# An antibody Fv against a Tox-MPTase4 domain

The target is a bacterial Tox-MPTase4 domain-containing protein, of which the sequence here may be a single domain. The site is mostly helical, with a few loop residues, and mixes arginines and lysines with tyrosines and aliphatic side chains.

Target sequence: MAAKGTTDFIEGRLGGVLYDTTKLGRLEGYLGRRGVTLQVGDEFLPLGKAGGFDAVNGRLALKSNPTEYEVWHELNHYIQYRKLGPEAYSAQGRIAKEQYVFDALENSPKRWGALTPEQRTHAVDYIYAVGGIR

Starting Fv: VH: EVQLVQSGAEVKKPGSSVKVSCKASGYNLNDDAINWVRQAPGQGLEWMGEILAEYDKSFYAQKFQGRVTITADKSTSTAYMELSSLRSEDTAVYYCARPKNSGNRYGAFTYWGQGTTVTVSS VL: DIQMTQSPSSLSASVGDRVTITCRISENVGKYVAWYQQKPGKAPKLLIYAASSLEDGVPSRFSGSGSGTDFTLTISSLQPEDFATYYCQHSYGVTYTFGQGTKLEIK

Folding the sequences together gives this model.
Amino acid sequence: MAAKGTTDFIEGRLGGVLYDTTKLGRLEGYLGRRGVTLQVGDEFLPLGKAGGFDAVNGRLALKSNPTEYEVWHELNHYIQYRKLGPEAYSAQGRIAKEQYVFDALENSPKRWGALTPEQRTHAVDYIYAVGGIR
Amino acid sequence: EVQLVQSGAEVKKPGSSVKVSCKASGYNLNDDAINWVRQAPGQGLEWMGEILAEYDKSFYAQKFQGRVTITADKSTSTAYMELSSLRSEDTAVYYCARPKNSGNRYGAFTYWGQGTTVTVSS
Amino acid sequence: DIQMTQSPSSLSASVGDRVTITCRISENVGKYVAWYQQKPGKAPKLLIYAASSLEDGVPSRFSGSGSGTDFTLTISSLQPEDFATYYCQHSYGVTYTFGQGTKLEIK
Repeated sequence: MAAKGTTDFIEGRLGGVLYDTTKLGRLEGYLGRRGVTLQVGDEFLPLGKAGGFDAVNGRLALKSNPTEYEVWHELNHYIQYRKLGPEAYSAQGRIAKEQYVFDALENSPKRWGALTPEQRTHAVDYIYAVGGIR
Repeated sequence: EVQLVQSGAEVKKPGSSVKVSCKASGYNLNDDAINWVRQAPGQGLEWMGEILAEYDKSFYAQKFQGRVTITADKSTSTAYMELSSLRSEDTAVYYCARPKNSGNRYGAFTYWGQGTTVTVSS
Repeated sequence: DIQMTQSPSSLSASVGDRVTITCRISENVGKYVAWYQQKPGKAPKLLIYAASSLEDGVPSRFSGSGSGTDFTLTISSLQPEDFATYYCQHSYGVTYTFGQGTKLEIK
């Protein structure tokens, strides 16, 4: 890959755009001030997990070098938590939580259109696998 | 130097709407949320809501759900708060506020606008 | 919703006194509590953040303590310029809430 001035094209998982590190730093500050620790690194996740939001312990975890898709997925769990509050959020089952995240992504033409075909396929496969709908 | 400069005082009739602006200088609106806080005469401070401009996402205090809309224009570095269906008890000074960018303040508001007096009377 | 209760609602004190204002919060907010001073006609001024950290330029006679649900602002030796209204505020969870305020008056 050739550098163009200071801009580098870096391909992430499923061909996705990596989340900008300056934005990641701002997100860390924003979440931290609201009681959510951002953890970026493979050591923070169970084997086979790409990310997670733990409302009870106040943690949002991402694999190293996260893609925009991965960040948006977990951030939408946090957004639902903010909208519902702790009690209503925790009362939901996994299907309802994952359905919200999928719907939020698919209903954003900008974000949905910015995904690679492989990432869109992954999102659809994932929501069906957890028992949701499209 | 971070400054928050608000629009001028307004006098409104019951049932109307008011839109207060907060222009930020010395930082990027995407750096953290702009918050809105009001204070009725002789009363305490009341948080109304915030906007996370980078994601175009606003969060509101339950009391104001359905009546308040908080927006931002990133190109002018300006946040807006619009309150509808005004009543006399909405008479207050309205402030915008935000945390400091450098040196984590744990969500505490280092920067405050000068305040905008909104008077609701017939 | 998180409830915040300041005590006392008002307080009369003399210059040189030690003053303590408390804030009780209905849920555990960790250390995400701030204290503000407000004088009439002015915006609030941040004194203490993260429960106990002193904001830049704030005199060392101000101190904060507590974690979880119970928080305290202390002024160790009251000065003439400290007569004002004081507010606690949390910044944890889904909303921000201010305490109802404590008016500190000269005796």

Binder residues carry H: or L: for the heavy or light chain, numbered sequentially along each, while target residues have no prefix. Every structure and every effect on binding described here comes from computation rather than experiment. Each mutant is made from, and compared with, the best design so far, called the parent.

## The interface around Tyr30 and Arg34

The first mutant is H:N30I + H:E50I, and the predicted call is much weaker binding. In the parent, H:Asn30 only grazes Arg26, whereas H:Glu50 hydrogen-bonds to Tyr30 and forms salt bridges with Arg34 and Arg82. The mutant cannot be placed reliably, plausibly because isoleucine supplies neither the charge nor the hydrogen bond.

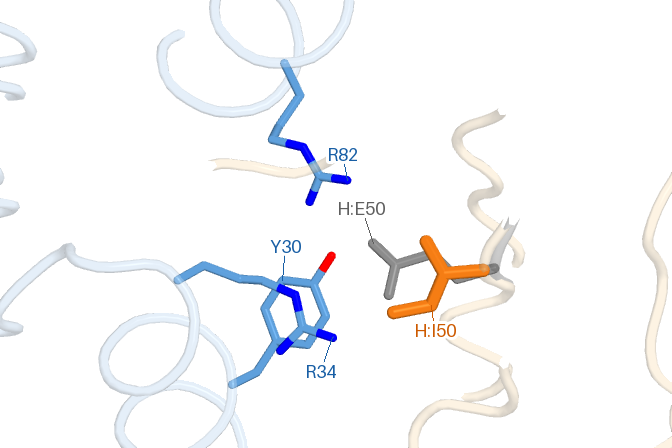
H:E50I overlaid on the parent's pose beside Tyr30, Arg34 and Arg82, with the old side chain gray, the new one orange and target residues blue. Here and below, any dashes link polar atoms that lie close in one sampled model; the text goes by what most predictions agree on, which may be fewer bonds.

For H:E50M + H:L52F, the model estimates a steep drop in binding and finds no dependable pose. Methionine is flexible like glutamate but uncharged, and phenylalanine enlarges the side chain resting against Tyr30. Either edit could be responsible.

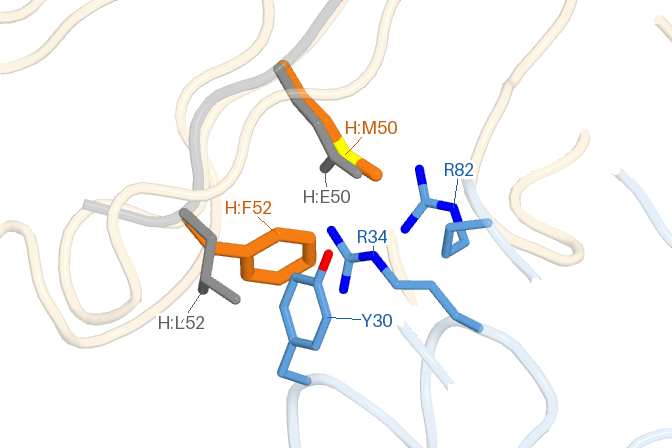
H:E50M + H:L52F overlaid on the parent's pose, with Tyr30, Arg34 and Arg82.

With H:D32S + L:Y92H, the binder is expected to bind far less avidly. The parent's H:Asp32 pairs with Arg33 and Arg34, and L:Tyr92 lies against Gly35. The mutant's placement is uncertain, but serine cannot replace those salt bridges, and histidine offers a smaller ring.

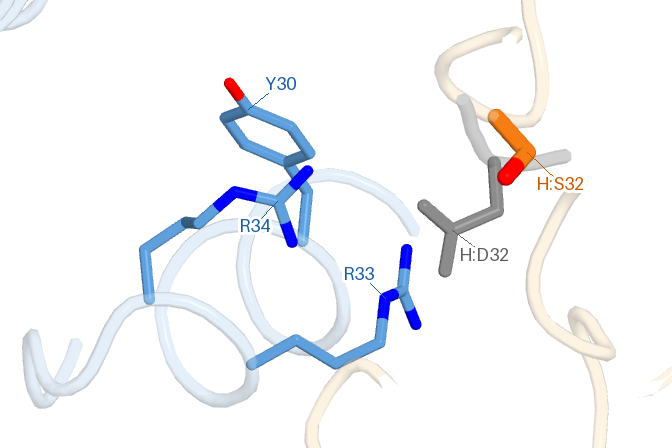
H:D32S with Tyr30, Arg33 and Arg34.

H:E50K + L:Y96F is predicted to reduce binding sharply, again without a trustworthy pose. Lysine would put a positive charge between arginines, while phenylalanine lacks the hydroxyl that L:Tyr96 offers Arg34. Both edits thus remove a partner of that arginine.

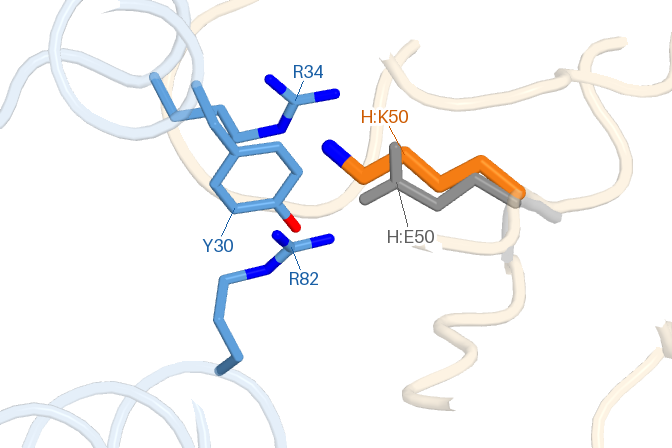
H:E50K overlaid on the parent's pose, with Tyr30, Arg34 and Arg82.

## The third loops of both chains

For H:K100L + L:V94Y, the model estimates a large boost in binding, and this mutant becomes the parent. H:Lys100 has no steady contact, and leucine only brushes Arg33. L:Tyr94 keeps valine's contacts with Tyr81 and Arg82, including a backbone hydrogen bond to the latter, and extends to Gly85 and Pro86. Elsewhere, L:Gly93 gains a backbone-to-backbone hydrogen bond with Arg34 and H:Tyr55 meets Leu27, while H:Glu54 loses its salt bridge to Lys23. Broader packing or the removal of a positive charge near a basic surface could account for the gain.

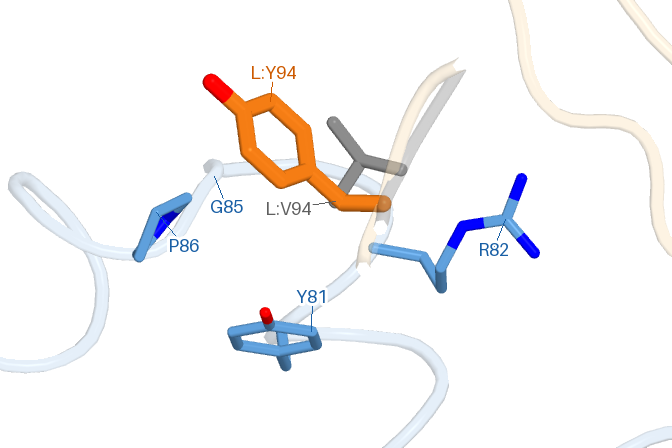
L:V94Y with Tyr81, Arg82, Gly85 and Pro86.

With H:G107D + L:G93Q, the binder is expected to hold the target much less tightly. H:Asp107 adds salt bridges to Arg33 and Arg34, where glycine hardly reaches Arg33. However, L:Gln93 loses the backbone bond to Arg34, and L:Tyr32 and L:Tyr92 part from Gly35. Side chains in place of these glycines may crowd a close fit.

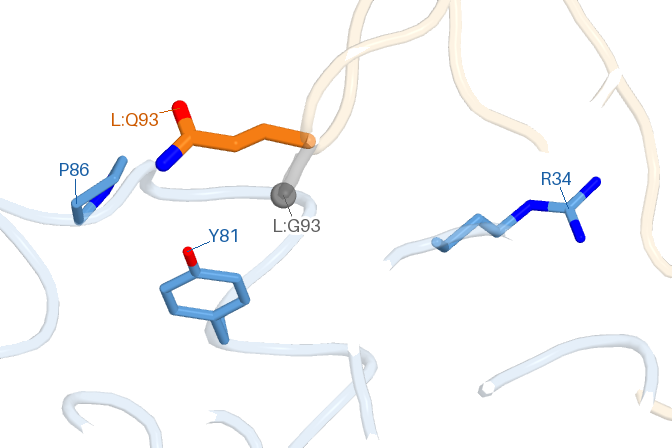
L:G93Q with Arg34, Tyr81 and Pro86.

For H:L100S alone, the predicted call is stronger binding, and the edit is carried forward. Serine, like leucine, merely skims Arg33, while L:Tyr32 loses contact with Gly32 and Gly35 and L:Tyr94 packs less against Arg82. The contacts do not explain the improvement, though it suggests that leucine's bulk is dispensable.

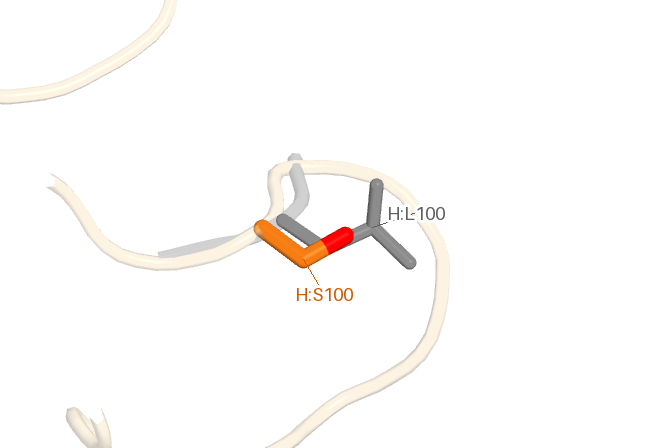
H:L100S, with no target residue near enough to be drawn.

## The heavy-chain face opposite Tyr30

For H:E50H + H:N104S, the model estimates greatly diminished binding and settles on no pose. H:Asn104 has only glancing contact with Gly32 and Arg33, so suspicion falls on position 50, where a largely neutral histidine cannot form glutamate's salt bridges.

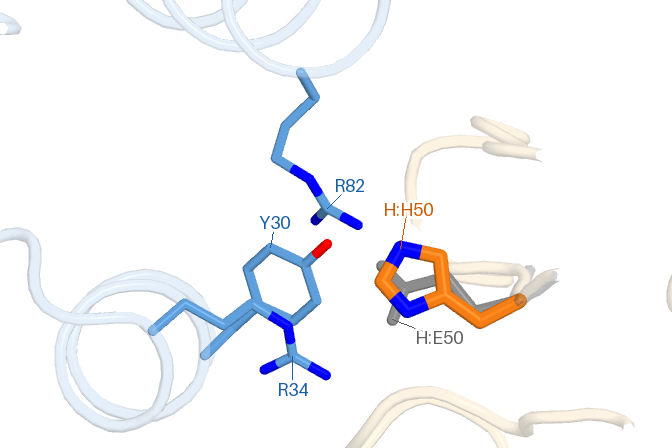
H:E50H overlaid on the parent's pose, with Tyr30, Arg34 and Arg82.

With H:A33K, the binder is expected to bind far more weakly. Alanine sits lightly against Tyr30 and Arg34, whereas lysine presses on Tyr30 and the pose shifts. H:Asp31 and H:Glu54 gain salt bridges to Lys23, but H:Asp32 loses those to Arg33 and Arg34. A long, positive side chain apparently fits poorly here.

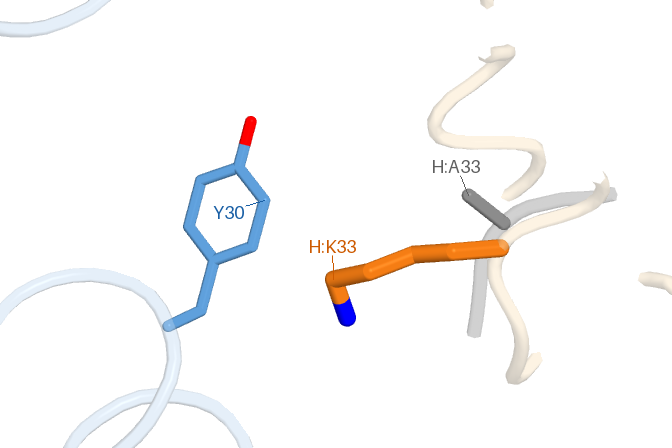
H:A33K beside Tyr30, with the parent overlaid on the mutant's pose.

## The light chain and neighboring heavy-chain loops

L:S52D + L:Y94T is predicted to enhance binding, and both edits pass into the parent. Position 52 has no steady contact before or after. L:Thr94 gives up Gly85 but keeps Tyr81, Pro86 and the backbone bond, and packs against Arg82. L:Tyr32 now hydrogen-bonds to the Gly32 backbone and rests against Arg33 and Arg34. A compact threonine may let the light chain settle better, or the added negative charge may help from a distance.

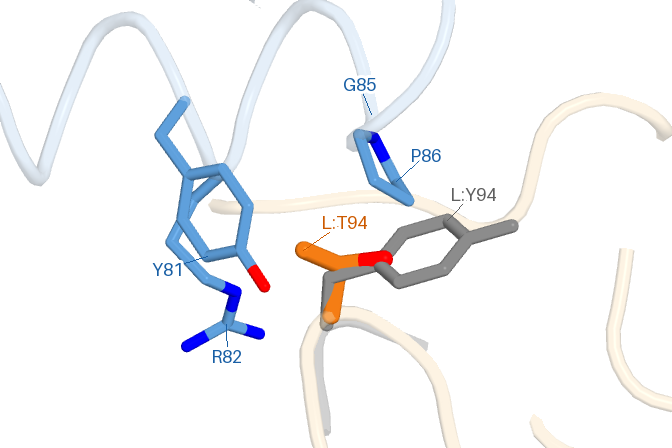
L:Y94T with Tyr81, Arg82, Gly85 and Pro86.

For H:N30L + H:G107D, the model estimates a heavy loss of binding. Leucine loosens asparagine's contact with Arg26, though H:Asp31 picks up a salt bridge there. H:Asp107 pairs with Arg34 and bonds to the Arg33 backbone, but the hydrogen bonds from H:Glu50 to Tyr30 and from the H:Ser58 backbone to Lys83 disappear. New ion pairs seem not to repay disturbing the existing network.

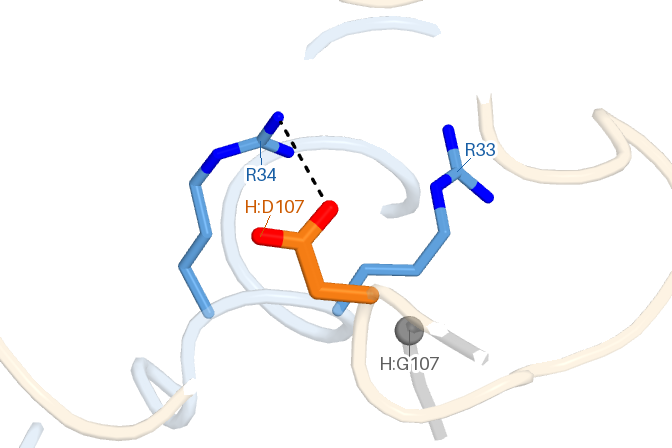
H:G107D with Arg33 and Arg34.

With H:Y55F + L:T94L, the binder is expected to be much less avid. H:Tyr55 hydrogen-bonds to Tyr19 and touches Leu75. Phenylalanine, lacking the hydroxyl, leaves Tyr19 and lies against Trp72, Leu75 and Arg111. L:Leu94 keeps the backbone bond and Pro86 but no longer packs against Tyr81 or Arg82, and H:Asp32 loses its salt bridge to Arg34. Either edit could be at fault.

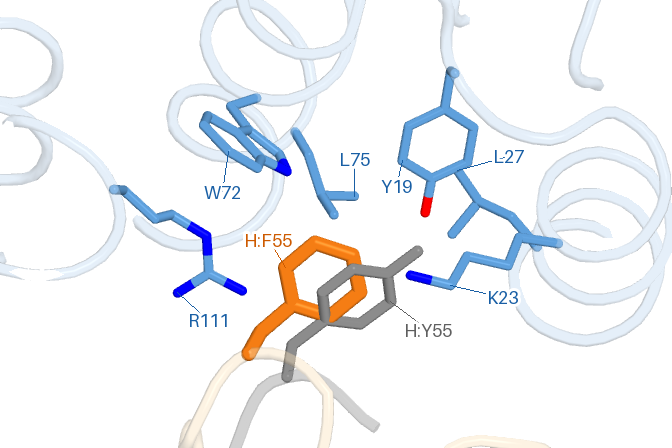
H:Y55F with Tyr19, Lys23, Leu27, Trp72, Leu75 and Arg111.

## The surface from Tyr19 to Arg34

For H:A33L + H:L52R, the predicted call is far weaker binding, with no reliable pose. Both positions face Tyr30 in the parent. Leucine may overfill alanine's space, as lysine seems to, and arginine brings positive charge toward an already basic helix.

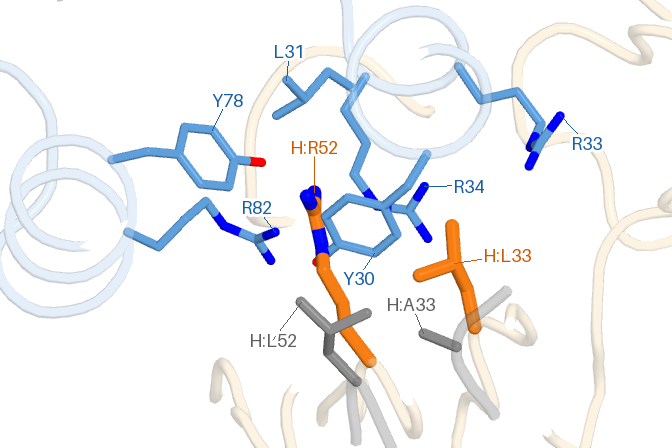
H:A33L + H:L52R overlaid on the parent's pose, with Tyr30, Leu31, Arg33, Arg34, Tyr78 and Arg82.

For H:E54Y + H:N101D, the model estimates a severe fall in binding and cannot place the mutant with confidence. H:Glu54 lies along Lys23 and forms a salt bridge with Arg26, which tyrosine cannot reproduce. H:Asn101 only brushes Arg33, and an acid there does not rescue the pair.

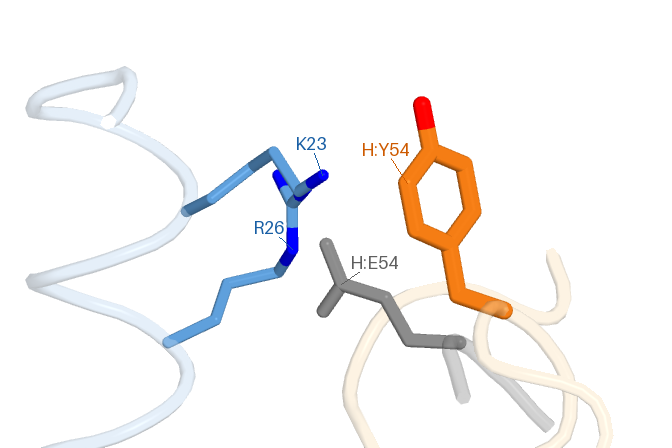
H:E54Y overlaid on the parent's pose, with Lys23 and Arg26.

With H:D31E, the binder is expected to bind much as before, and the parent stays. Both residues hydrogen-bond to Arg33 through their backbone, so lengthening the side chain while keeping its charge probably matters little.

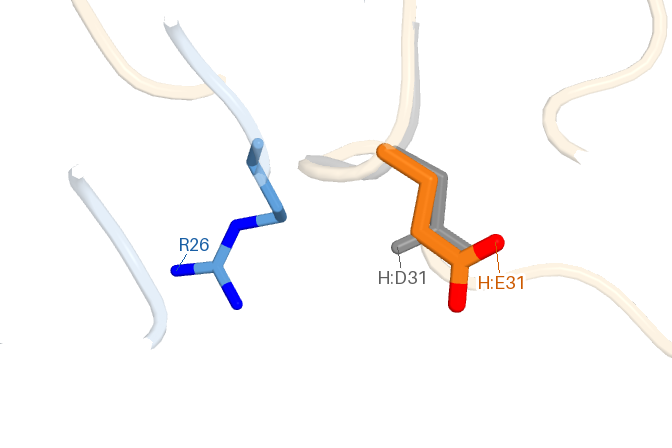
H:D31E beside Arg26.

## The flanks at Tyr19 and Pro86

H:Y55H + L:G93D is predicted to weaken binding greatly. Histidine retains the Tyr19 hydrogen bond and the Leu75 contact, and adds bonds to Arg111. L:Asp93, however, loses glycine's backbone bond to Arg34, while L:Tyr32 slips from Arg34 and Gly35 and L:Thr94 from Pro86. The resemblance to the L:Gln93 mutant points toward position 93, without isolating it.

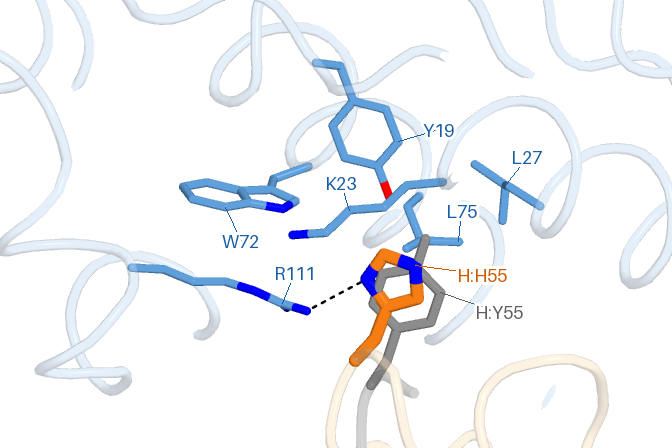
H:Y55H with Tyr19, Lys23, Leu27, Trp72, Leu75 and Arg111.

For L:T94R, the model estimates much poorer binding. Arginine keeps threonine's contacts, reaches Gly85 and adds a hydrogen bond to the Arg82 backbone. Yet it places positive charge beside Arg82, and H:Lys74 comes close to the like-charged Lys110. Since bulky tyrosine is tolerated here, charge is a likelier cause than size.

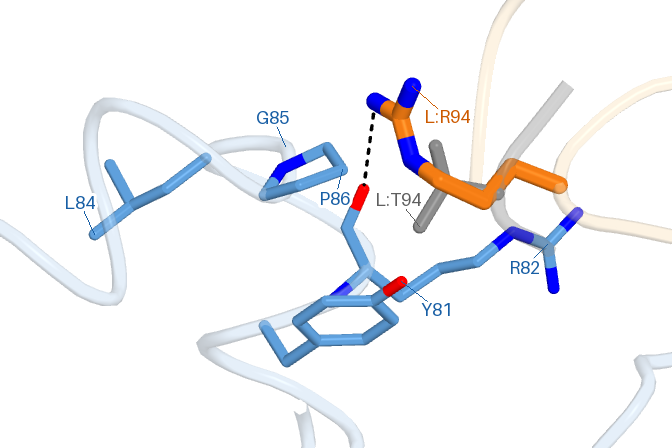
L:T94R with Tyr81, Arg82, Leu84, Gly85 and Pro86.

## What the target wants from a binder

The best design differs from the start by H:K100S + L:S52D + L:V94T. It is predicted to bind far better, with a confidently modelled interface.

Final Fv: VH: EVQLVQSGAEVKKPGSSVKVSCKASGYNLNDDAINWVRQAPGQGLEWMGEILAEYDKSFYAQKFQGRVTITADKSTSTAYMELSSLRSEDTAVYYCARPSNSGNRYGAFTYWGQGTTVTVSS VL: DIQMTQSPSSLSASVGDRVTITCRISENVGKYVAWYQQKPGKAPKLLIYAADSLEDGVPSRFSGSGSGTDFTLTISSLQPEDFATYYCQHSYGTTYTFGQGTKLEIK

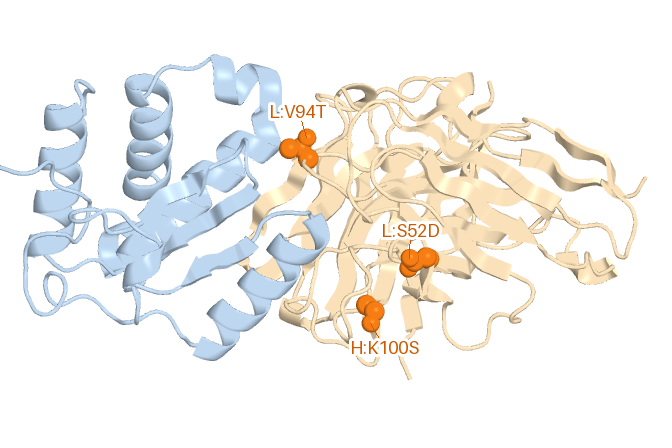
The final complex, with the target pale blue, the binder pale orange and side chains that differ from the start as orange spheres.

The predictions favor acids at H:Asp32, H:Glu50 and H:Glu54, which between them meet Arg26, Arg33, Arg34 and Arg82. Around these they favor a small H:Ala33 and a nonpolar H:Leu52 by Tyr30, hydrogen bonds from H:Tyr55 to Tyr19 and L:Tyr96 to Arg34, and the rings of L:Tyr32 and L:Tyr92 near Gly35. L:Gly93 appears best left without a side chain, and L:Thr94 suits an uncharged fit against Tyr81, Arg82 and Pro86. Serine is preferred to leucine at H:100, and either acid serves at H:31. Most of these preferences are inferred from paired edits.

The predictions disfavor removing the established acids, adding positive charge at the interface, and filling the spaces at H:Ala33, H:Gly107 or L:Gly93. Against this target, an extra salt bridge appears to be worth little if it unsettles the contacts already in place.